# Mutating a minibinder against an AcrR family regulator

The site on this target, an AcrR family transcriptional regulator from Actinomycetes, mixes exposed aromatic and aliphatic side chains with arginines and acids. A binder has to cover the greasy patches while leaving nearby charges with partners or access to water.

Target sequence: MNRALFDVAVTLLEKHGWEALNLDRIAEAAGVSRATVWRHGVTRTSVEGELRRQLAEDYRTLLWPVLTMPGTGADRLAAALDALCAVCDRHLALLAHSEMFLHDAPLVDDAGAEVNLLAPFVRILEDGTADGSLGPVAEPWPYAVVLFTSVTLPYVHVRVRHAEYGWTAERARAFVLGLVADGYRPRPRPLAP

Starting minibinder, 63 residues: MSFKDFSKEKQEELAEKLKSLIKPTDSNREIDKKAIAILMEALGKKPSDIDLNDIYSLLELLQ

A model of the two together, with the target as the first chain:
């Protein structure tokens, strides 16, 4: 895809949403003819497809170190959720206007294979249950669905919307991941009276 | 090239190799490390170039 036209399209998406991604608006913003935009195949669909591919690659790249890092399941889960926030930061324009985008159609990597977004989390949850660092997770796949969405939805929302509260990446992570961590940590055993 | 481009015979060969390396006490982390090492050799890729789907496709054959 033509890089300059793609960058213009992403800027339009970020500022005005998906409705701005049409031939006329892209051509005007890029300072080129409609024929030039059409000839390069820059459309809402092709822009979305390229954004999906980039998100899949960033997901792989940022999650990859967590797969083999040392530590307990809880340590690795915290790192995985932090990496997930980093993926969100790289793709705020897409996710702000299409959060369901992660759930409605599979992501595709550079090789054309579907990316399994939940599998890394499921394997970490199983390890954390086995090593005692997490509260026991009887159903890791449903738990991973809820965990994934409980981080991505509020993280993207505050990073894009409520600017009055100063939602830097650091601050948003502290709030969102702090809340979620209280949910997956093991509970202390009650002390005998 | 990806793991799914291998013949079914080759895929099963790599799965059997992984199975022979797994210990009963291995965590998923330890199994994943072994899977990645097998895929690095078989695909001629650096660790960071291994696709997540190749890892999980190999692991599915262990059942």
């Amino acid at each position: 895809m033509n890089r300059a036209l793609f960058d213009v399209a992403v800027t339009l998406l970020e500022k005005h949403g998906w409705e701005a991604l049409n031939l006329d608006r892209i051509a005007e913003a890029a300072g080129v003819s409609r024929a030039t935009v059409w000839r390069h195949g820059v459309t809402r669909t092709s822009v979305e497809g390229e954004l999906r591919r980039q998100l899949a690659e960033d997901y792989r790249t940022l999650l990859w170190p967590v797969l083999t890092m040392p530590g307990t399941g809880a340590d690795r889960l915290a790192a995985a959720l932090d990496a997930l926030c980093a993926v969100c930061d790289r793709h705020l324009a897409l996710l702000a206007h299409s959060e369901m985008f992660l759930h409605d159609a599979p992501l595709v990597d550079d090789a054309g294979a579907e990316v399994n977004l939940l599998a890394p989390f499921v394997r970490i949850l199983e390890d954390g249950t086995a090593d005692g660092s997490l509260g026991p997770v009887a159903e890791p796949w449903p738990y991973a669905v809820v965990l994934f969405t409980s981080v991505t939805l509020p993280y993207v929302h505050v990073r894009v919307r409520h600017a009055e509260y100063g939602w830097t990446a650091e601050r948003a992570r502290a709030f969102v991941l702090g809340l979620v961590a209280d949910g997956y940590r093991p509970r202390p055993r009650p002390l005998a009276p | 090239m990806s793991f799914k481009d291998f013949s079914k015979e080759k895929q099963e060969e790599l799965a059997e190799k992984l199975k022979s390396l797994i210990k009963p006490t291995d965590s998923n982390r330890e199994i994943d490390k072994k899977a990645i090492a097998i895929l690095m050799e078989a695909l001629g890729k650096k660790p960071s170039d291994i696709d997540l789907n190749d890892i999980y496709s190999l692991l599915e054959l262990l059942q």

The binder approaches through its second helix, its third helix and the loop between them. Mutations are always in the binder, and each variant is built on the running best and compared with it. All structures and binding effects here are computed and would need confirming by experiment.

## Asp32 to Pro, Asp51 to Pro

Asp32, in the second helix, packs against target Arg123 and forms a salt bridge with it. Asp51, in the loop, sits near the like-charged target Asp109. Once both become proline, the predicted interaction weakens sharply.

No reliable binding mode emerges. Proline cannot form the salt bridge and probably disturbs the helix, which may outweigh any relief of repulsion in the loop.

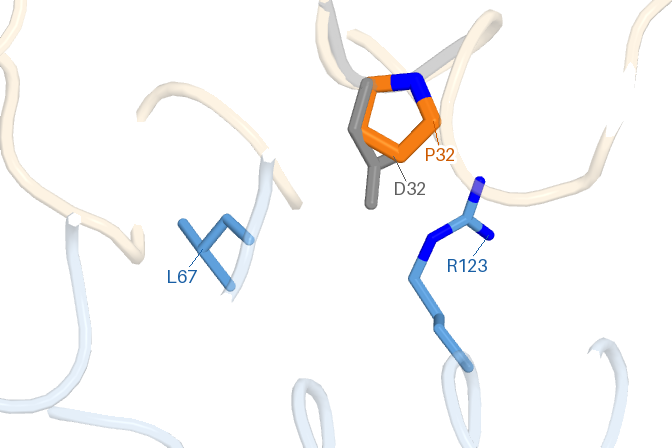
Asp32 to Pro overlaid on the earlier pose near target Leu67 and Arg123, with the old side chain gray, the new one orange and target residues blue. The close-ups each come from a single predicted structure, whose polar contacts are dashed; some don't hold up in repeat predictions, and the text doesn't count them.

## Ser48 to Ala, Ile50 to Pro

In the loop, the backbone of Ser48 hydrogen-bonds to target Arg60, while Ile50 only grazes target Arg60 and Trp64. The computed verdict on this pair is a loss.

Pro50 gains a backbone hydrogen bond to Arg60, and both it and binder Leu52 now pack on Trp64. Ala48, however, loses its bond and merely brushes Trp64. That loss, or a stiffer loop, may cancel the gains.

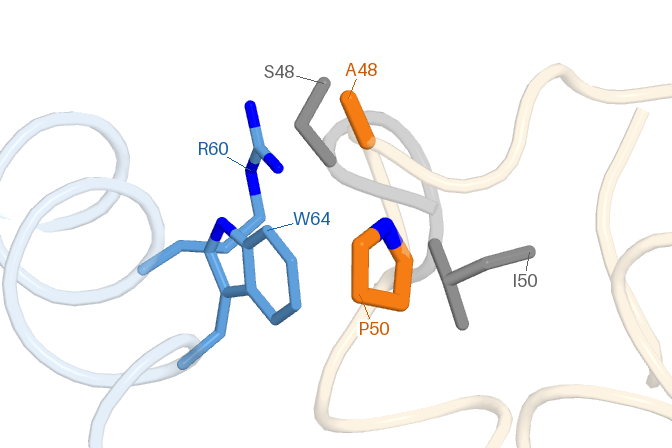
Ile50 to Pro and Ser48 to Ala, with target Arg60 and Trp64.

## Ser48 to Tyr, Leu52 to Met

Ser48 supplies its backbone bond to target Arg60, and Leu52, in the third helix, rests against target Tyr59, Arg60 and Leu67. This variant's predicted affinity is far lower than that of the running best.

The complex cannot be placed with confidence. Tyrosine may be too bulky for the loop, or methionine too flexible to seat well; the pair does not separate these possibilities.

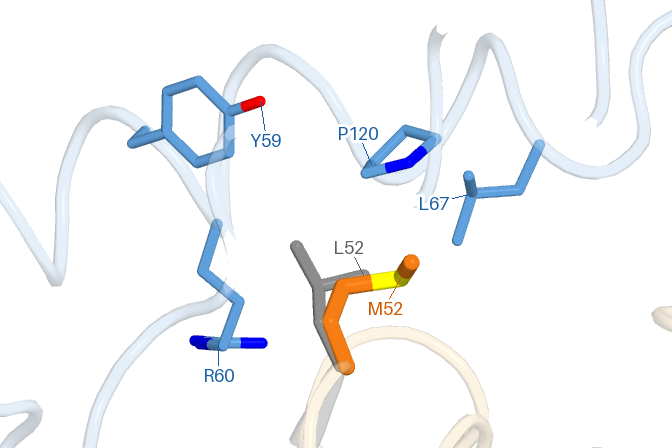
Leu52 to Met overlaid on the earlier pose, with target Tyr59, Arg60, Leu67 and Pro120.

## Lys33 to Thr, Ile50 to Phe

Lys33, in the second helix, packs on target Thr68, and Ile50 lies at the edge of target Arg60 and Trp64. With both mutated, the binder is predicted to underperform the running best.

Phe50 packs on Trp64 and bonds to Arg60 through its backbone, and binder Asp51 comes against target Asp109. The shorter Thr33 hardly reaches Thr68, and binder Arg29 loses its hydrogen bond and packing with target Met69. The loop's gain seems to be offset along the second helix.

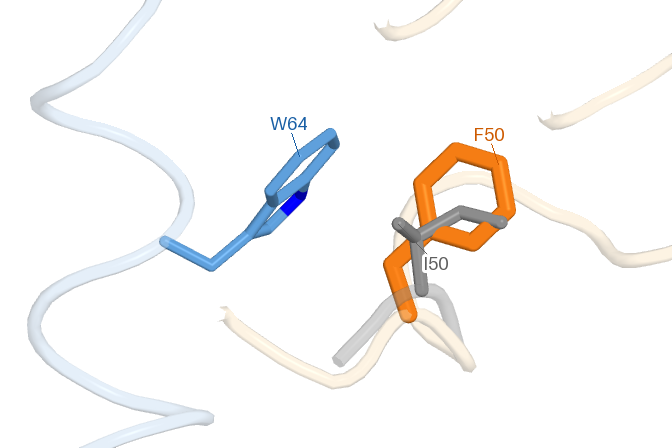
Ile50 to Phe, with target Trp64.

## Ile50 to Leu, Leu52 to Phe

Ile50 makes only glancing contact with target Arg60 and Trp64, while Leu52 touches target Tyr59, Arg60 and Leu67. Under these mutations, predicted affinity goes up, and the variant becomes the running best.

Leu50 packs on Trp64 and makes a backbone hydrogen bond to Arg60. Phe52 keeps the leucine's contacts and adds target Leu63, Trp64 and Pro120, its broad ring apparently filling a hydrophobic hollow more completely. Proline and phenylalanine at position 50 made the same contacts as Leu50 in losing variants, which points toward Phe52, although neither mutation is tested alone.

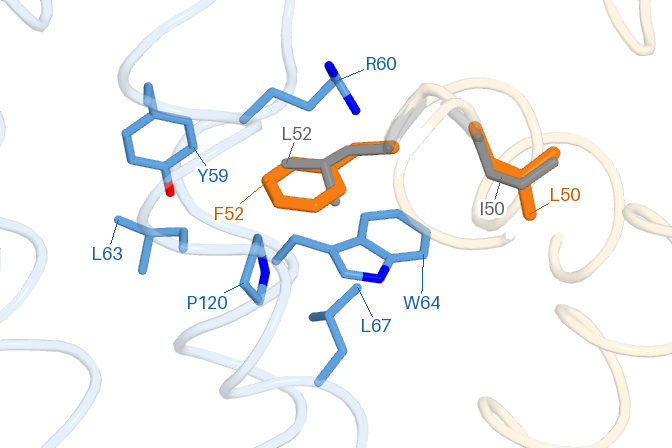
Leu52 to Phe and Ile50 to Leu, with target Tyr59, Arg60, Leu63, Trp64, Leu67 and Pro120.

## Ile36 to Tyr, Ser48 to Leu

Ile36 packs on target Trp64 from the second helix, and Ser48 holds target Arg60 through its backbone. The model suggests that this pair leaves affinity much lower than before.

There is no dependable pose to inspect. Both replacements add bulk, so crowding around Trp64 is a plausible cause.

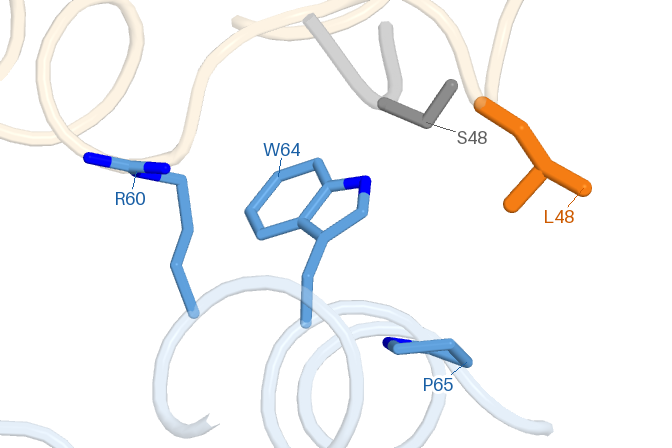
Ser48 to Leu, with target Arg60, Trp64 and Pro65.

## Asn28 to Val, Asp51 to Tyr

Asn28, in the second helix, hydrogen-bonds to target Arg123, Glu126 and Asp127, the last through its own backbone. Asp51 lies near target Asp109. Once these mutations are introduced, the modelled interaction weakens greatly.

Val28 touches the same residues but makes no hydrogen bonds. Tyr51 packs on target Arg60, Asp109 and Ala111. Binder Arg29 loses its packing on target Thr68 and its backbone bond to Asp127, and binder Asp32 no longer packs on Arg123. The added packing apparently cannot replace this polar network.

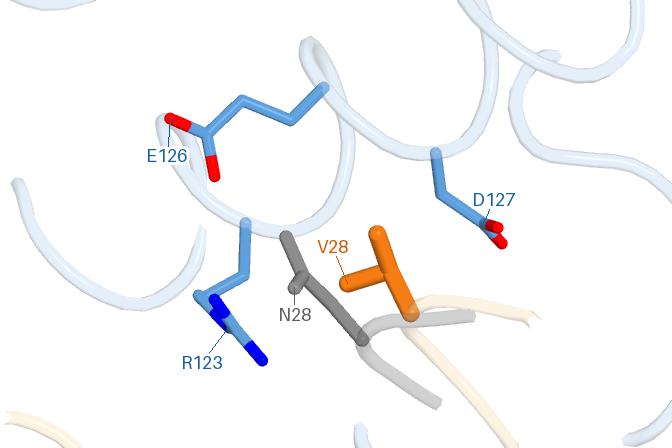
Asn28 to Val, with target Arg123, Glu126 and Asp127.

## Ile31 to Leu, Asp32 to Arg

Ile31, in the second helix, skims target Arg123, while Asp32 pairs with its charge. The computed verdict here is a heavy loss.

No trustworthy complex results. The charge reversal is the likelier culprit, since it would set one arginine against another, but Leu31 may contribute.

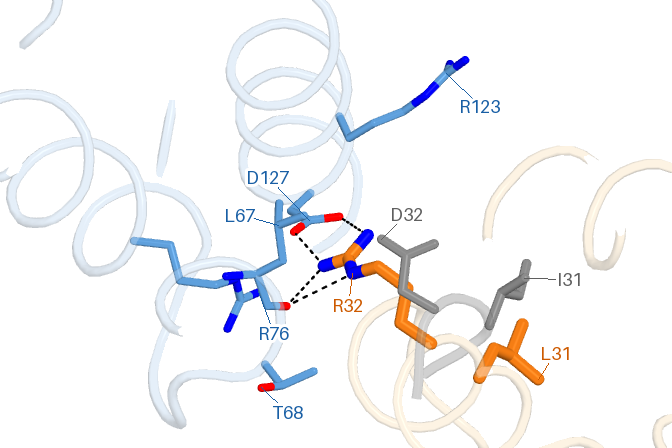
Asp32 to Arg and Ile31 to Leu, with target Leu67, Thr68, Arg76, Arg123 and Asp127.

## Pro47 to Asp, Asp49 to Glu

In the loop, Pro47 packs on target Trp64 and Asp49 lightly touches target Arg60. Predicted affinity for this variant is higher than for the running best, so both mutations are carried forward.

Asp47 keeps the packing, adds a hydrogen bond to Trp64, and bonds to Arg60 through its backbone. A carboxylate can accept a hydrogen bond from the indole NH, which proline's side chain cannot. Glu49 remains peripheral, so the contacts favor position 47 as the explanation without isolating it.

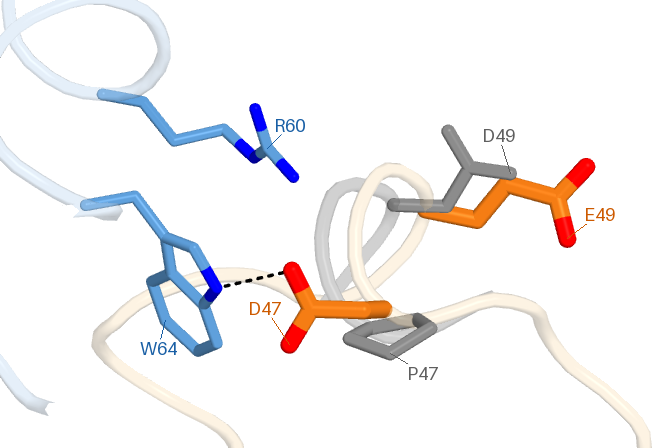
Pro47 to Asp and Asp49 to Glu, with target Arg60 and Trp64.

## Arg29 to Lys, Phe52 to His

Arg29, in the second helix, hydrogen-bonds to the backbone of target Thr68 and Met69, packs on them and on Arg76, and bonds to Asp127 through its own backbone. Phe52 fills the hydrophobic hollow. With both replaced, the binder is expected to fall far short of the running best.

Its placement becomes uncertain. Lysine keeps the charge but lacks arginine's spread of hydrogen-bond donors, and histidine is smaller and more polar than phenylalanine. Either could be responsible.

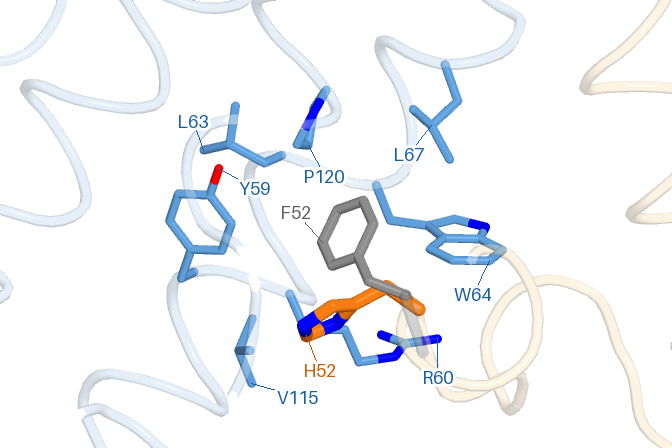
Phe52 to His overlaid on the earlier pose, with target Tyr59, Arg60, Leu63, Trp64, Leu67, Val115 and Pro120.

## Leu50 to Ala, Phe52 to Leu

Leu50 engages target Arg60 and Trp64, and Phe52 spans the hollow from target Tyr59 to Pro120. Under this pair, computed affinity drops steeply.

Ala50 still touches Trp64 but loses the bond to Arg60. Leu52 gives up target Leu63, Trp64 and Pro120. Hydrogen bonds also vanish from binder Asp47 to Trp64, Ser48 to Arg60, and Asn53 to target Glu114, while binder Arg29 sits close to the like-charged target Arg76. The larger hydrophobic side chains may hold their polar neighbors in position.

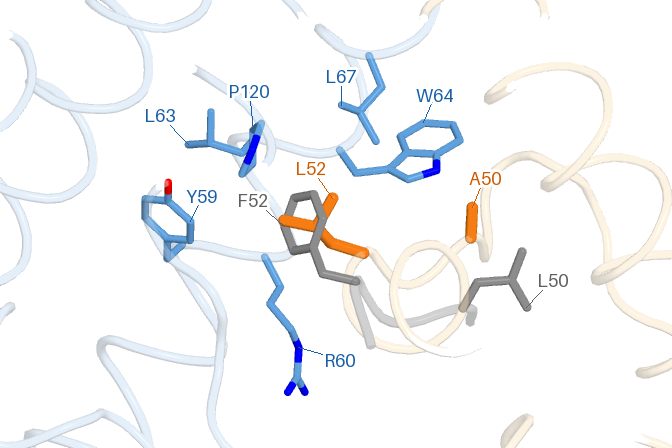
Phe52 to Leu and Leu50 to Ala, with target Tyr59, Arg60, Leu63, Trp64, Leu67 and Pro120.

## Ile36 to Leu, Leu59 to Asn

Ile36 lies against target Trp64, and binder Leu59, in the third helix, against target Arg123. The model puts affinity far lower after these mutations.

It finds no convincing arrangement. Asparagine removes nonpolar surface and is a poorer helix former, while even leucine's different branching could matter beside Trp64.

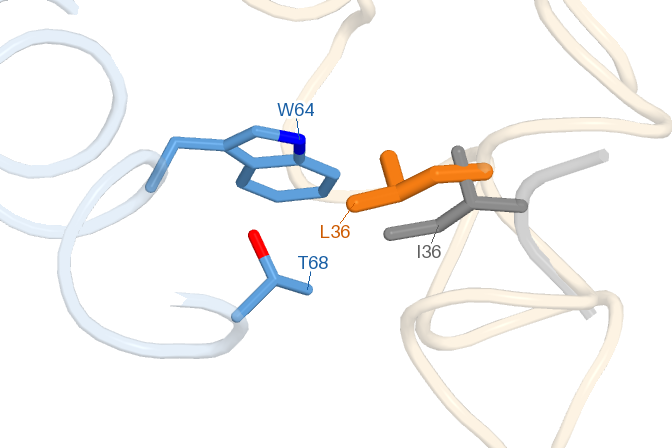
Ile36 to Leu, with target Trp64 and Thr68.

## Asn28 to Glu, Arg29 to Asn

Together, Asn28 and Arg29 hydrogen-bond to target Thr68, Met69, Arg123, Glu126 and Asp127. Once both change, the predicted interaction becomes much weaker.

The docking is unreliable. Glu28 would bring negative charge near two target acids, and Asn29 is probably too short to reach the backbone that arginine holds.

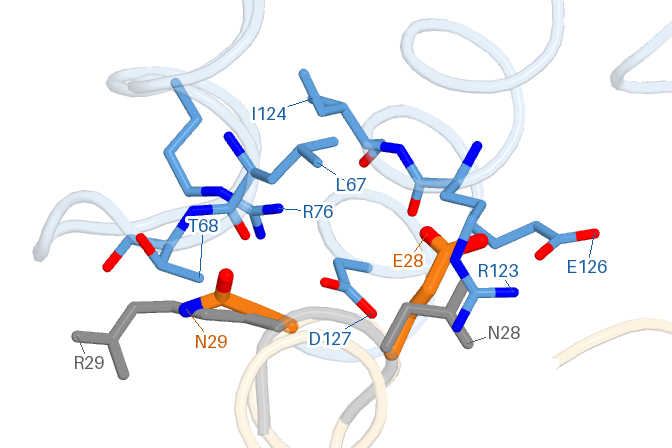
Arg29 to Asn and Asn28 to Glu overlaid on the earlier pose, with target Leu67, Thr68, Arg76, Arg123, Ile124, Glu126 and Asp127.

## Arg29 to Pro, Tyr56 to His

Arg29 links target Thr68, Met69 and Asp127, while Tyr56, in the third helix, covers target Ala119, Pro120 and Arg123. The computed verdict is a large loss.

No pose is well supported. Proline has no hydrogen-bond donor in either its side chain or its backbone, and histidine would likely cover less of the patch than tyrosine.

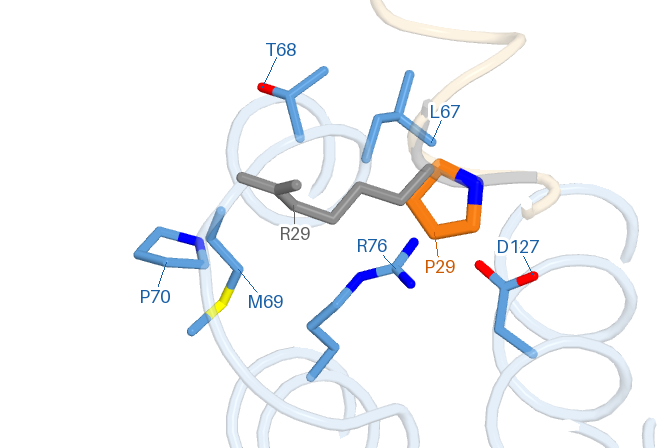
Arg29 to Pro overlaid on the earlier pose, with target Leu67, Thr68, Met69, Pro70, Arg76 and Asp127.

## Asn28 to Arg, Phe52 to Trp

Asn28 bonds to target Arg123, Glu126 and Asp127, and Phe52 sits in the hollow beside target Trp64. This variant's expected affinity is far below that of the running best.

Its binding mode is unresolved. Arg28 may be too long and be repelled by Arg123, or tryptophan may overfill the hollow.

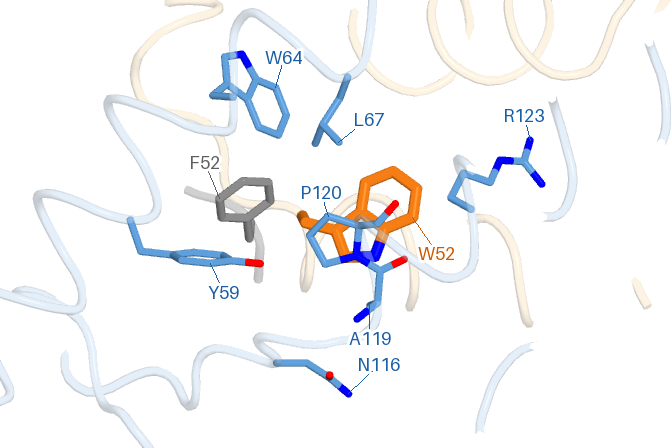
Phe52 to Trp, with target Tyr59, Trp64, Leu67, Asn116, Ala119, Pro120 and Arg123.

## What the predictions favor

The best design carries Pro47 to Asp, Asp49 to Glu, Ile50 to Leu and Leu52 to Phe. It is predicted to bind better than the start, with a confidently modelled interface.

Final sequence: MSFKDFSKEKQEELAEKLKSLIKPTDSNREIDKKAIAILMEALGKKDSELDFNDIYSLLELLQ

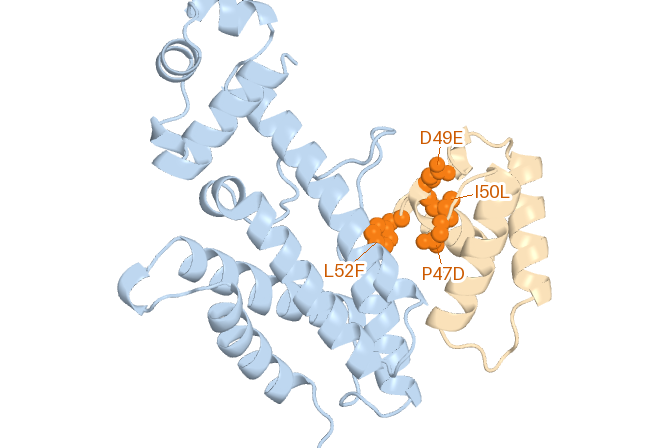
The final complex, with the target pale blue, the binder pale orange and the side chains that differ from the start as orange spheres.

Because the mutations come in pairs, preferences at single positions remain inferences. Around target Trp64, the predictions favor close hydrophobic packing: phenylalanine at binder position 52, leucine at 50 and isoleucine at 36. The loop appears to suit a hydrogen-bond acceptor at 47 and serine at 48, with the backbone at 47, 48 and 50 holding target Arg60. In the final model, binder Asp51 also forms a salt bridge with Arg60, despite lying near target Asp109.

Around target Arg123, they favor a small neutral amide at binder position 28, an acid at 32, and packing from binder Tyr56 and Leu59. Toward target Thr68 and Met69, they favor the reach of binder Arg29 and Lys33. The changes to avoid are proline in the second helix, positive charge facing Arg123, bulk at 48, a smaller, larger or more polar side chain at 52, and giving up the hydrogen bonds at 28 and 29.